The target is the N-terminal domain of glutathione S-transferase PM239X14 from Arabidopsis thaliana, and the binder is an 81-residue helical minibinder.

Target sequence: VTVKLYGMAYSTCTKRVYTTAKEIGVDVKIVPVDLMKGEHKEPAYLDNYHPFGVIPVLEDEDGTKIYESRAISRYLVAKYGKGS

Starting binder sequence: SLSMRDRLEKLYERARKKGNDDLAYIITAFYKNESPERIVLAMKSDKSVIESLDELVKAFPNDPRVKEFAERVKRVVKKNQ

Predicted starting complex, target first:
């Protein structure tokens, strides 16, 4: 299973989600959101990922989008953590 | 005057500053019109769901969409009990 994680690799919140996924055996593709260029505030990001322009946002293979790093971690463990 | 989006964003930012991740989640979920079932599953506990919904309603006491949203999510919490 590979999930997409919209964020920045150096962000603490992005790193925490990434670490959780690795520990339970979920592959993660980090999709960079360039905060310096304001990508987090562009309509495409606001409309599709986070209405207030916040990172990180996880997108699962079924199209489910989960936001807030602690909720993302709970989601991953609940869905993929059993038997991993 | 501030739009509903702007007012929700301000409440979201206050929740984030206080470390209230569950309220931040509920505000975002309301704006995105997330299903009540997903909201209950994503949050820390039934108590946290109820408390976060009550704070959202308190912030927007005259908005029927917020009240209806809170009622729908609370209905799922009660069903799971």

The site on the target comprises loop residues His50, Pro51, Phe52, Val54, Tyr67 and Glu68, a strand from Thr64 to Ile66, and helical residues including Arg70, Ala71, Arg74 and Tyr75. All structures and binding effects here are computed, and none has been tested experimentally. Each trial edits the binder and is compared with the reference, the best design up to that point.

In the first trial, predicted binding deteriorates after R16F/K32F. In the reference, binder Arg16 on helix 1 only grazes target Val54 and Glu68, while Lys32 on helix 2 lies against Pro51 and Tyr67. With both flexible, charged side chains replaced by rigid rings, no reliable complex emerges, and neither edit can be singled out.

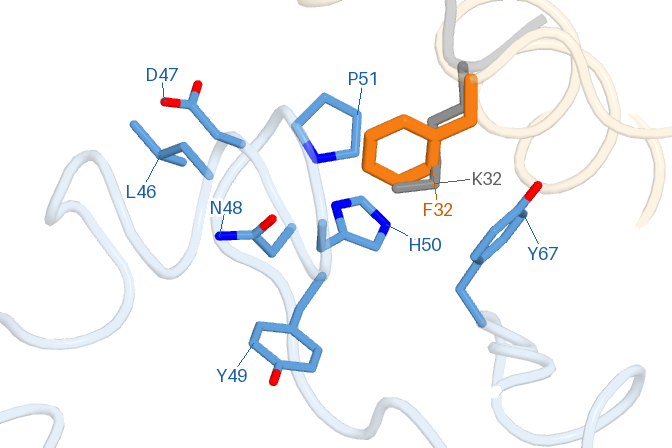
K32F near target Tyr49, Pro51 and Tyr67, with the old side chain in gray, the new one in orange and target residues in blue. In every panel, a dashed line is a polar contact in that particular model; the description keeps to bonds found in a majority of the models.

With T28V/K44S engineered in, the binder is expected to be a tighter partner. On helix 2, Val28 keeps the threonine's contacts with target Pro51 and Tyr67 and trades His50 for Phe52. A methyl in place of a hydroxyl plausibly suits these ring surfaces. Loop residue Ser44 settles against target Arg74, which the similarly charged lysine hardly reached. Either edit may contribute, and both enter the reference.

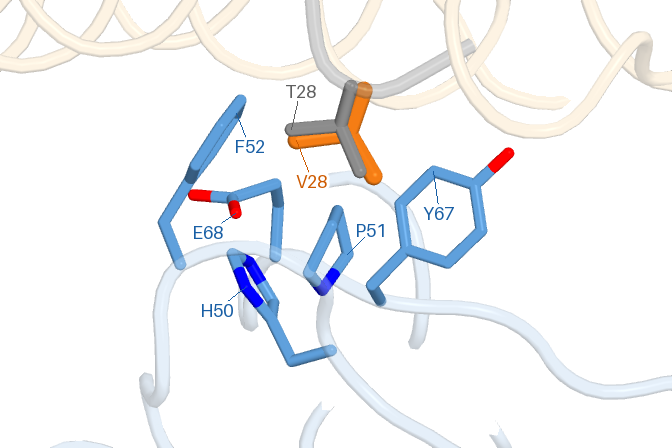
T28V beside target His50, Pro51, Phe52 and Tyr67.

On the next prediction, L8M would make binding weaker. Binder Leu8 on helix 1 just brushes target Phe52, and methionine makes no lasting contact. Elsewhere, binder Tyr31 gains Phe52 while Lys32 loses Pro51. These shifts do not clearly explain the decline.

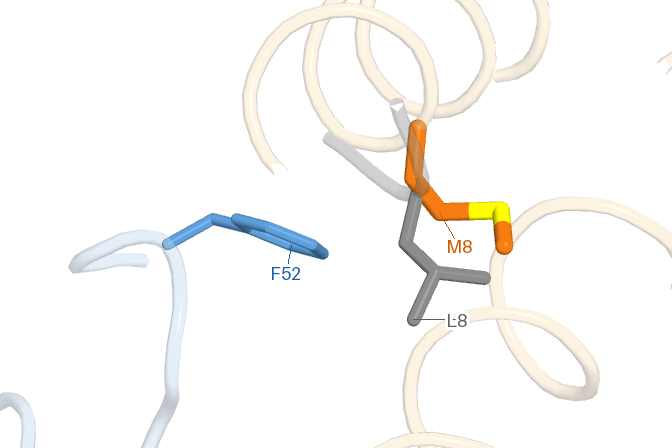
L8M near target Phe52.

The modeled effect of A42F is to weaken binding. Binder Ala42 on helix 3 sits against target Ala71. Phenylalanine keeps the backbone hydrogen bond to Arg74 but reaches Ile66 and Tyr75 instead, while binder Arg38 loses Ile66 and Leu41 loses Tyr75 and Ala78. The ring probably crowds its neighbors off the surface.

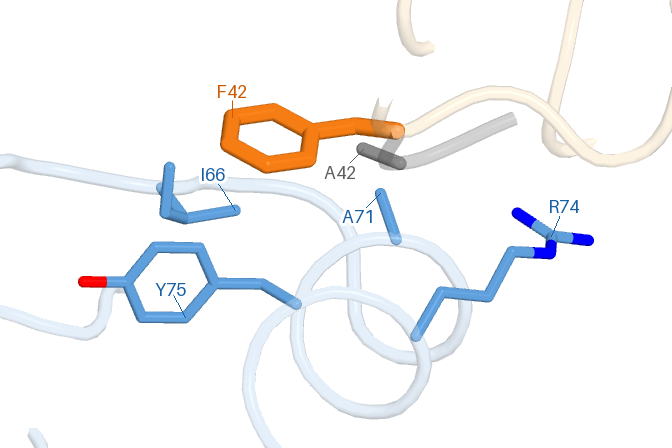
A42F among target Ile66, Ala71, Arg74 and Tyr75.

Y25F/R38S leaves predicted affinity about as it is. On helix 2, Phe25 retains the tyrosine's contacts with target Tyr67, Glu68 and Ala71 and adds Ile66. On helix 3, Ser38 gives up the arginine's hydrogen bond to target Thr64 and most of its packing. Either these features matter little or gains and losses cancel, and the reference stays.

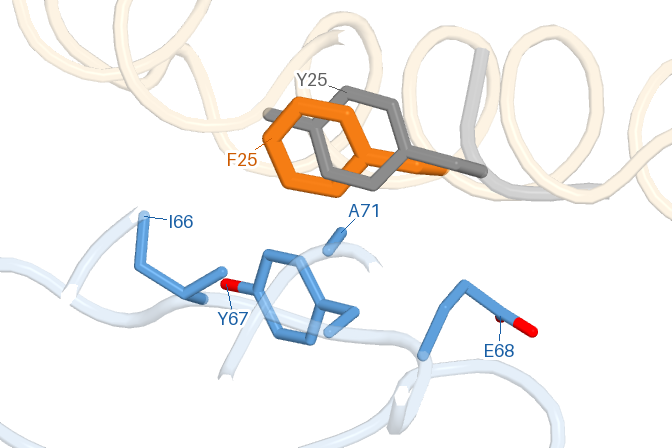
Y25F beside target Ile66, Tyr67, Glu68 and Ala71.

Were the binder to take on A29G, the expected result would be a loss of binding strength. Position 29 is only marginally in touch with target Tyr67 in either form, though binder Leu41 loses Tyr75. Glycine's flexibility may destabilize helix 2, which would be an indirect cost.

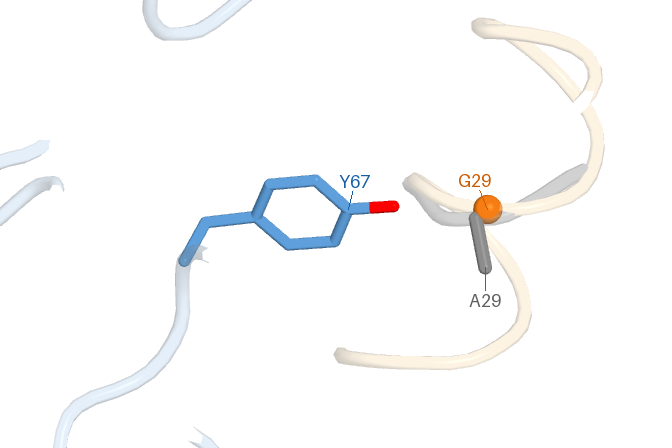
A29G near target Tyr67.

Predicted binding deteriorates after Y12K/A29V. Binder Tyr12 on helix 1 hydrogen-bonds to target His50 and Glu68 and lies against them, Phe52 and Val54. Lysine keeps Phe52 and forms a salt bridge with Glu68 but loses His50 and Val54, while Val29 has no steady contact. The salt bridge may be a poor substitute for the ring, although valine, a weak helix former, could also contribute.

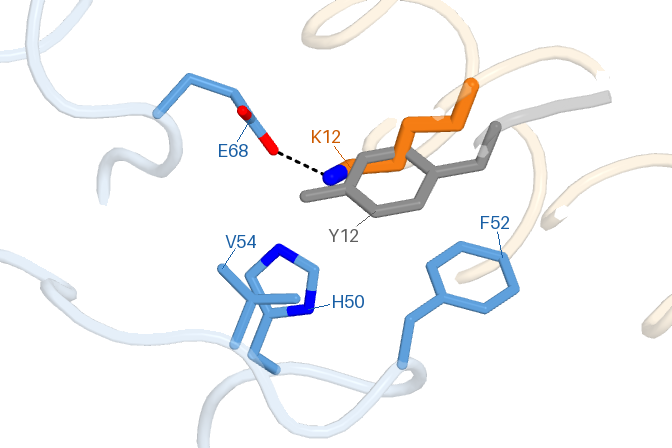
Y12K among target His50, Phe52, Val54 and Glu68.

If E34Y is introduced, the binder is predicted to be a much looser partner. Glu34, in the binder loop after helix 2, hydrogen-bonds to target Tyr67. With tyrosine there, the binder cannot be placed reliably, which suggests that a bulky ring cannot stand in for the carboxylate.

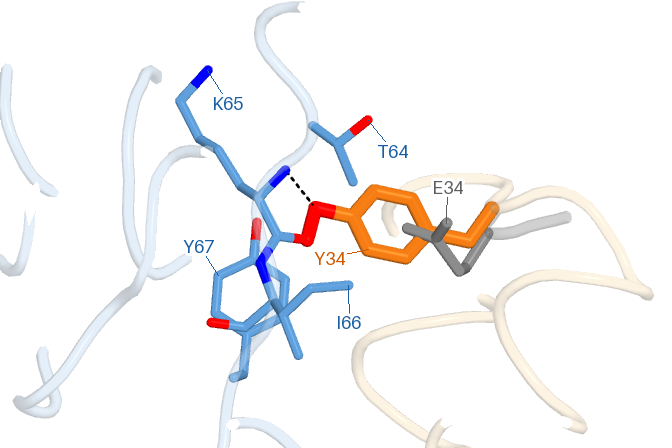
E34Y near target Thr64, Lys65, Ile66 and Tyr67.

By the next calculation, Y25L would make binding much stronger. Binder Tyr25 spans target Tyr67, Glu68 and Ala71, whereas leucine touches only Tyr67. Around it, binder Ala24 now meets Glu68, and salt bridges form from binder Arg16 to Glu68 and from binder Asp21 to Arg74. The smaller side chain probably lets helix 2 seat better and these charges pair up. Y25L joins the reference.

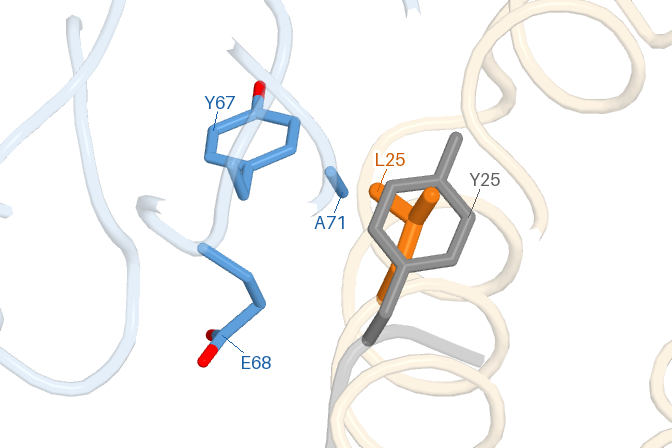
Y25L beside target Tyr67, Glu68 and Ala71.

R38K does essentially nothing to computed binding. Like arginine, the binder's lysine forms a salt bridge with target Asp62, rests on Thr64 and Tyr75, and lies near the similarly charged Lys79. It adds a hydrogen bond to Thr64, while binder Arg16 loses its bridge to Glu68. The two basic residues appear interchangeable here, and arginine is retained.

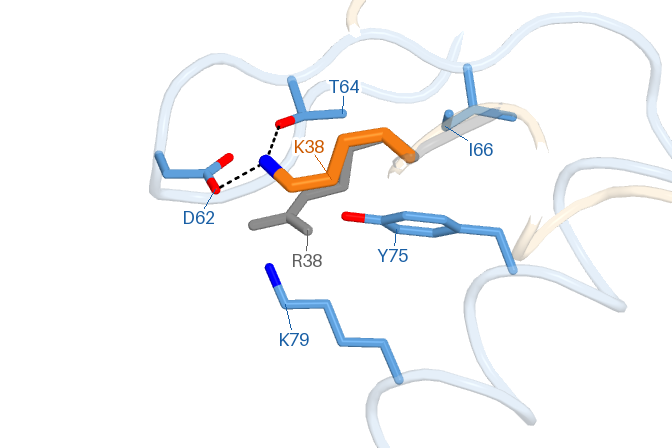
R38K among target Asp62, Thr64, Tyr75 and Lys79.

L25F/E34G greatly weakens predicted affinity. Binder Phe25 again spreads over target Tyr67, Glu68 and Ala71, and the salt bridges that arrived with leucine disappear. Gly34 loses the glutamate's hydrogen bond and packing with Tyr67. The result fits both a penalty for a ring at 25 and a role for Glu34, without separating them.

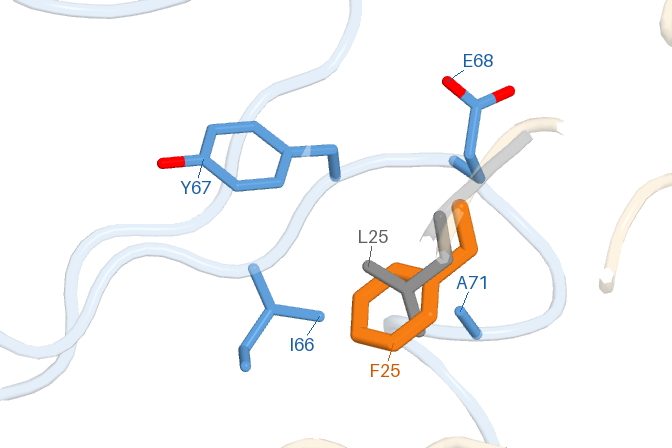
L25F beside target Ile66, Tyr67, Glu68 and Ala71.

Were the binder to carry Y12Q/S44L, the modeled result would be a large loss of binding. Gln12 keeps target Phe52 and a hydrogen bond to Glu68 but, like lysine, loses His50 and Val54. Leu44 contacts target Arg74 as serine does. The bridges from binder Arg16 to Glu68 and Asp21 to Arg74 also break. Losing the tyrosine ring is the likelier cause, though it is not isolated.

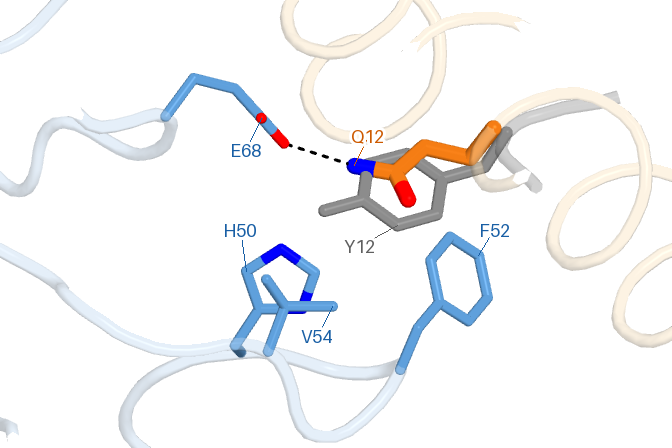
Y12Q among target His50, Phe52, Val54 and Glu68.

Computed binding declines after Y31L/R38F. On helix 2, Leu31 keeps the tyrosine's contact with target Pro51 and adds Phe52. Phe38 moves onto target Ile66 and Tyr67, keeping Thr64 but giving up Tyr75 and the Asp62 salt bridge. Binder Arg16 and Asp21 again lose their bridges to Glu68 and Arg74, and the added nonpolar contact apparently fails to compensate.

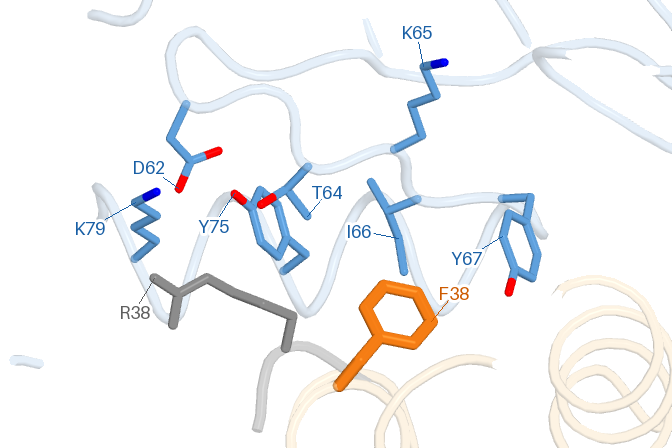
R38F near target Asp62, Thr64, Ile66, Tyr67 and Tyr75.

With R5V/K32V built in, the binder is expected to be a far looser partner. In the reference, Arg5 on helix 1 hydrogen-bonds to the backbone of target Pro51 and rests on Phe52, while Lys32 bonds to the backbone of target Asp47 and rests on Pro51. The variant yields no dependable pose. Valine lacks both the reach and the donor groups of these residues, and either loss could be responsible.

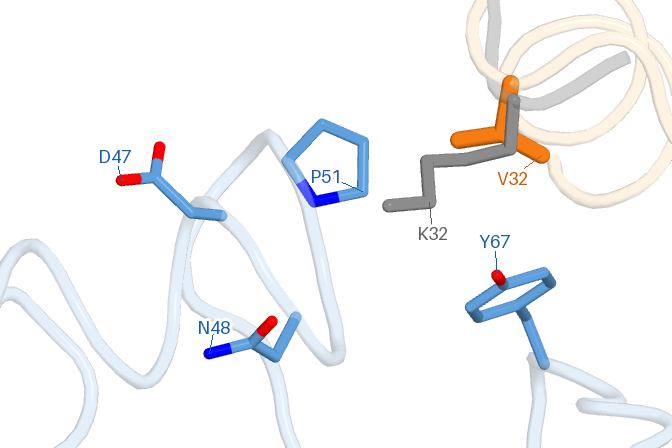
K32V near target Asp47, Asn48, Pro51 and Tyr67.

On the next prediction, Y12K/A42F would make binding much weaker. The edits remove the ring that meets target His50, Phe52, Val54 and Glu68 and add bulk opposite target Ala71. No trustworthy complex is obtained. Each edit appears in an earlier unfavorable trial, and together they may disturb both ends of the interface.

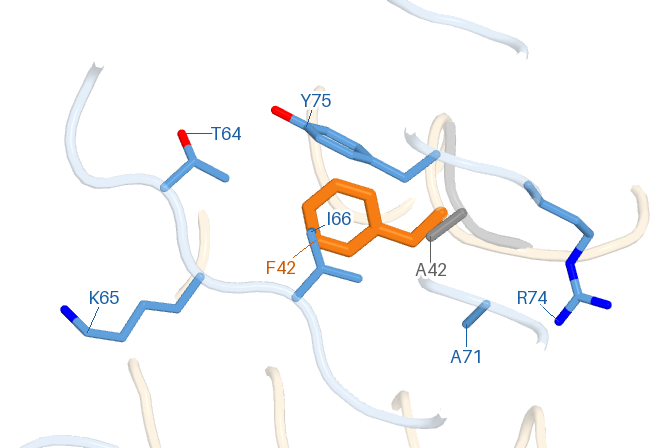
A42F, with the variant laid onto the earlier design's pose, near target Ile66, Ala71, Arg74 and Tyr75.

What A29S/M43A does to predicted binding is strengthen it. Binder Ser29 comes faintly into contact with target Tyr67, and loop residue Ala43 only skims Arg74, as methionine does. Binder Arg38 regains target Ile66. Such small changes explain little, and the gain cannot be assigned to either edit. Both pass into the reference.

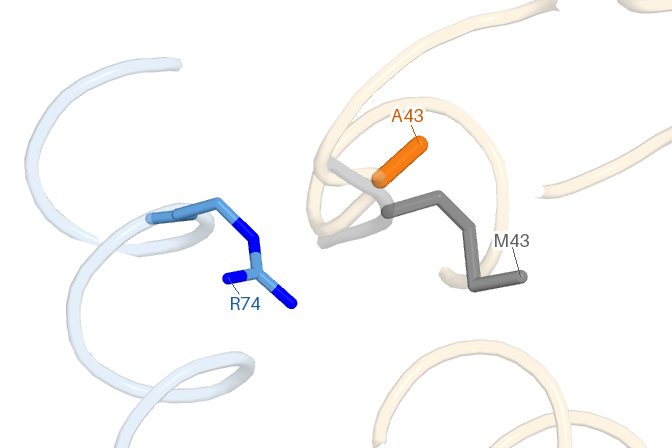
M43A near target Arg74.

E9S/L41Q sharply lowers expected affinity. Ser9 on helix 1 still touches target Phe52, and Gln41 on helix 3 keeps target Tyr75 and adds Ala78. However, binder Arg5 loses Phe52 and Arg38 loses Ile66. A polar amide may suit the Tyr75 surface less well than leucine, but the contacts do not account for so large a drop.

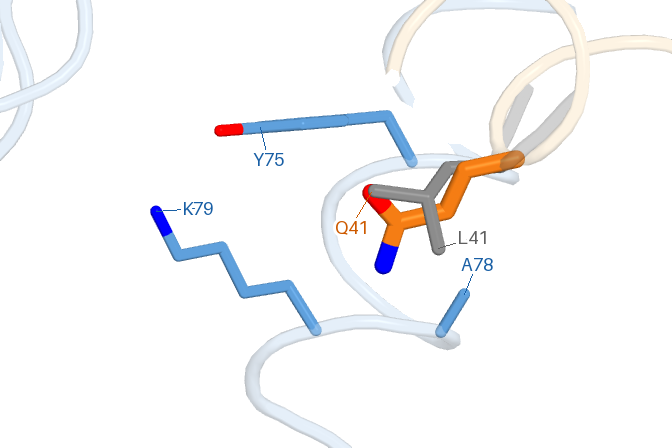
L41Q beside target Tyr75, Ala78 and Lys79.

Were the binder to adopt K32M/R38K, predicted binding would be about the same. Met32 lies against target Pro51 and Tyr67. It lacks the lysine's hydrogen bonds to Tyr67 and the Asn48 and Tyr49 backbone, but avoids its like-charge approach to target Lys65. Lys38 trades the arginine's bond to the Lys65 backbone for bonds to target Thr64 and Tyr75 and a salt bridge with Asp62. These exchanges may balance, and the reference stands.

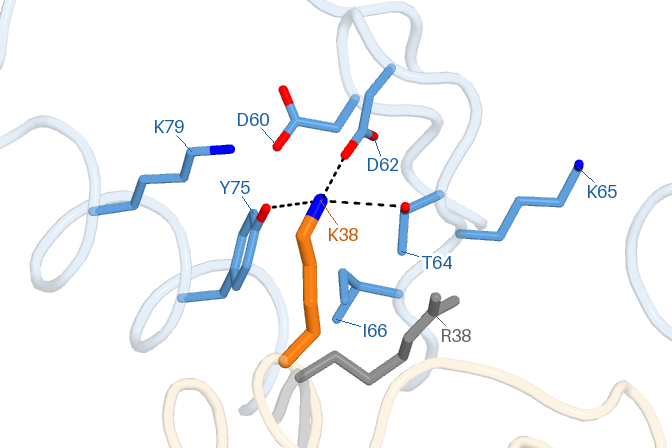
R38K among target Asp62, Thr64, Lys65, Ile66 and Tyr75.

The best design overall carries Y25L/T28V/A29S/M43A/K44S. It is predicted to bind far better than the starting binder, and its interface is modeled with confidence.

Final binder sequence: SLSMRDRLEKLYERARKKGNDDLALIIVSFYKNESPERIVLAASSDKSVIESLDELVKAFPNDPRVKEFAERVKRVVKKNQ

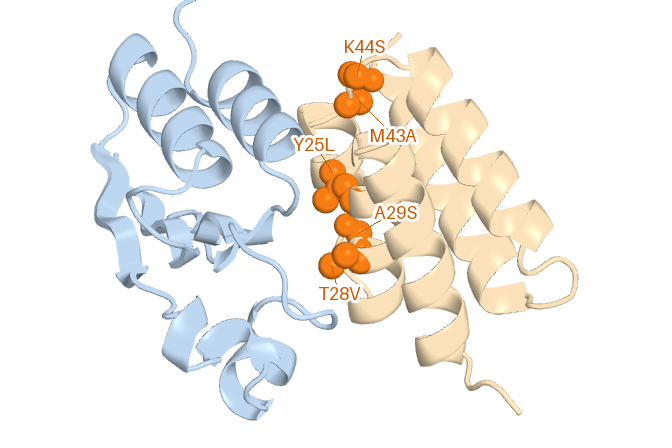
The whole final complex, with the target in pale blue, the binder in pale orange and side chains that differ from the start as orange spheres.

For this target, the predictions favor medium-sized aliphatic side chains on binder helix 2: leucine at 25 against target Tyr67, the clearest single gain, and valine at 28 against Pro51, Phe52 and Tyr67. They also favor keeping Tyr12, whose ring and hydroxyl engage target His50, Phe52, Val54 and Glu68, and Glu34, which bonds to Tyr67. Around this core, binder Arg16 pairs with target Glu68, and binder Asp21 and Asp22 with the Arg70 and Arg74 patch.

Small residues suit binder positions 29 and 42 to 44, while 32 appears to need a long, flexible chain such as lysine or methionine, and 38 accepts arginine or lysine. Arg5, Glu9 and Leu41 are best retained. Apart from position 42, these preferences rest largely on paired edits. The predictions disfavor aromatic rings at 25, 34 and 42, glycine at 29 and methionine at 8, and they suggest that a side chain that touches more of the target can cost more than it gains if it displaces its neighbors.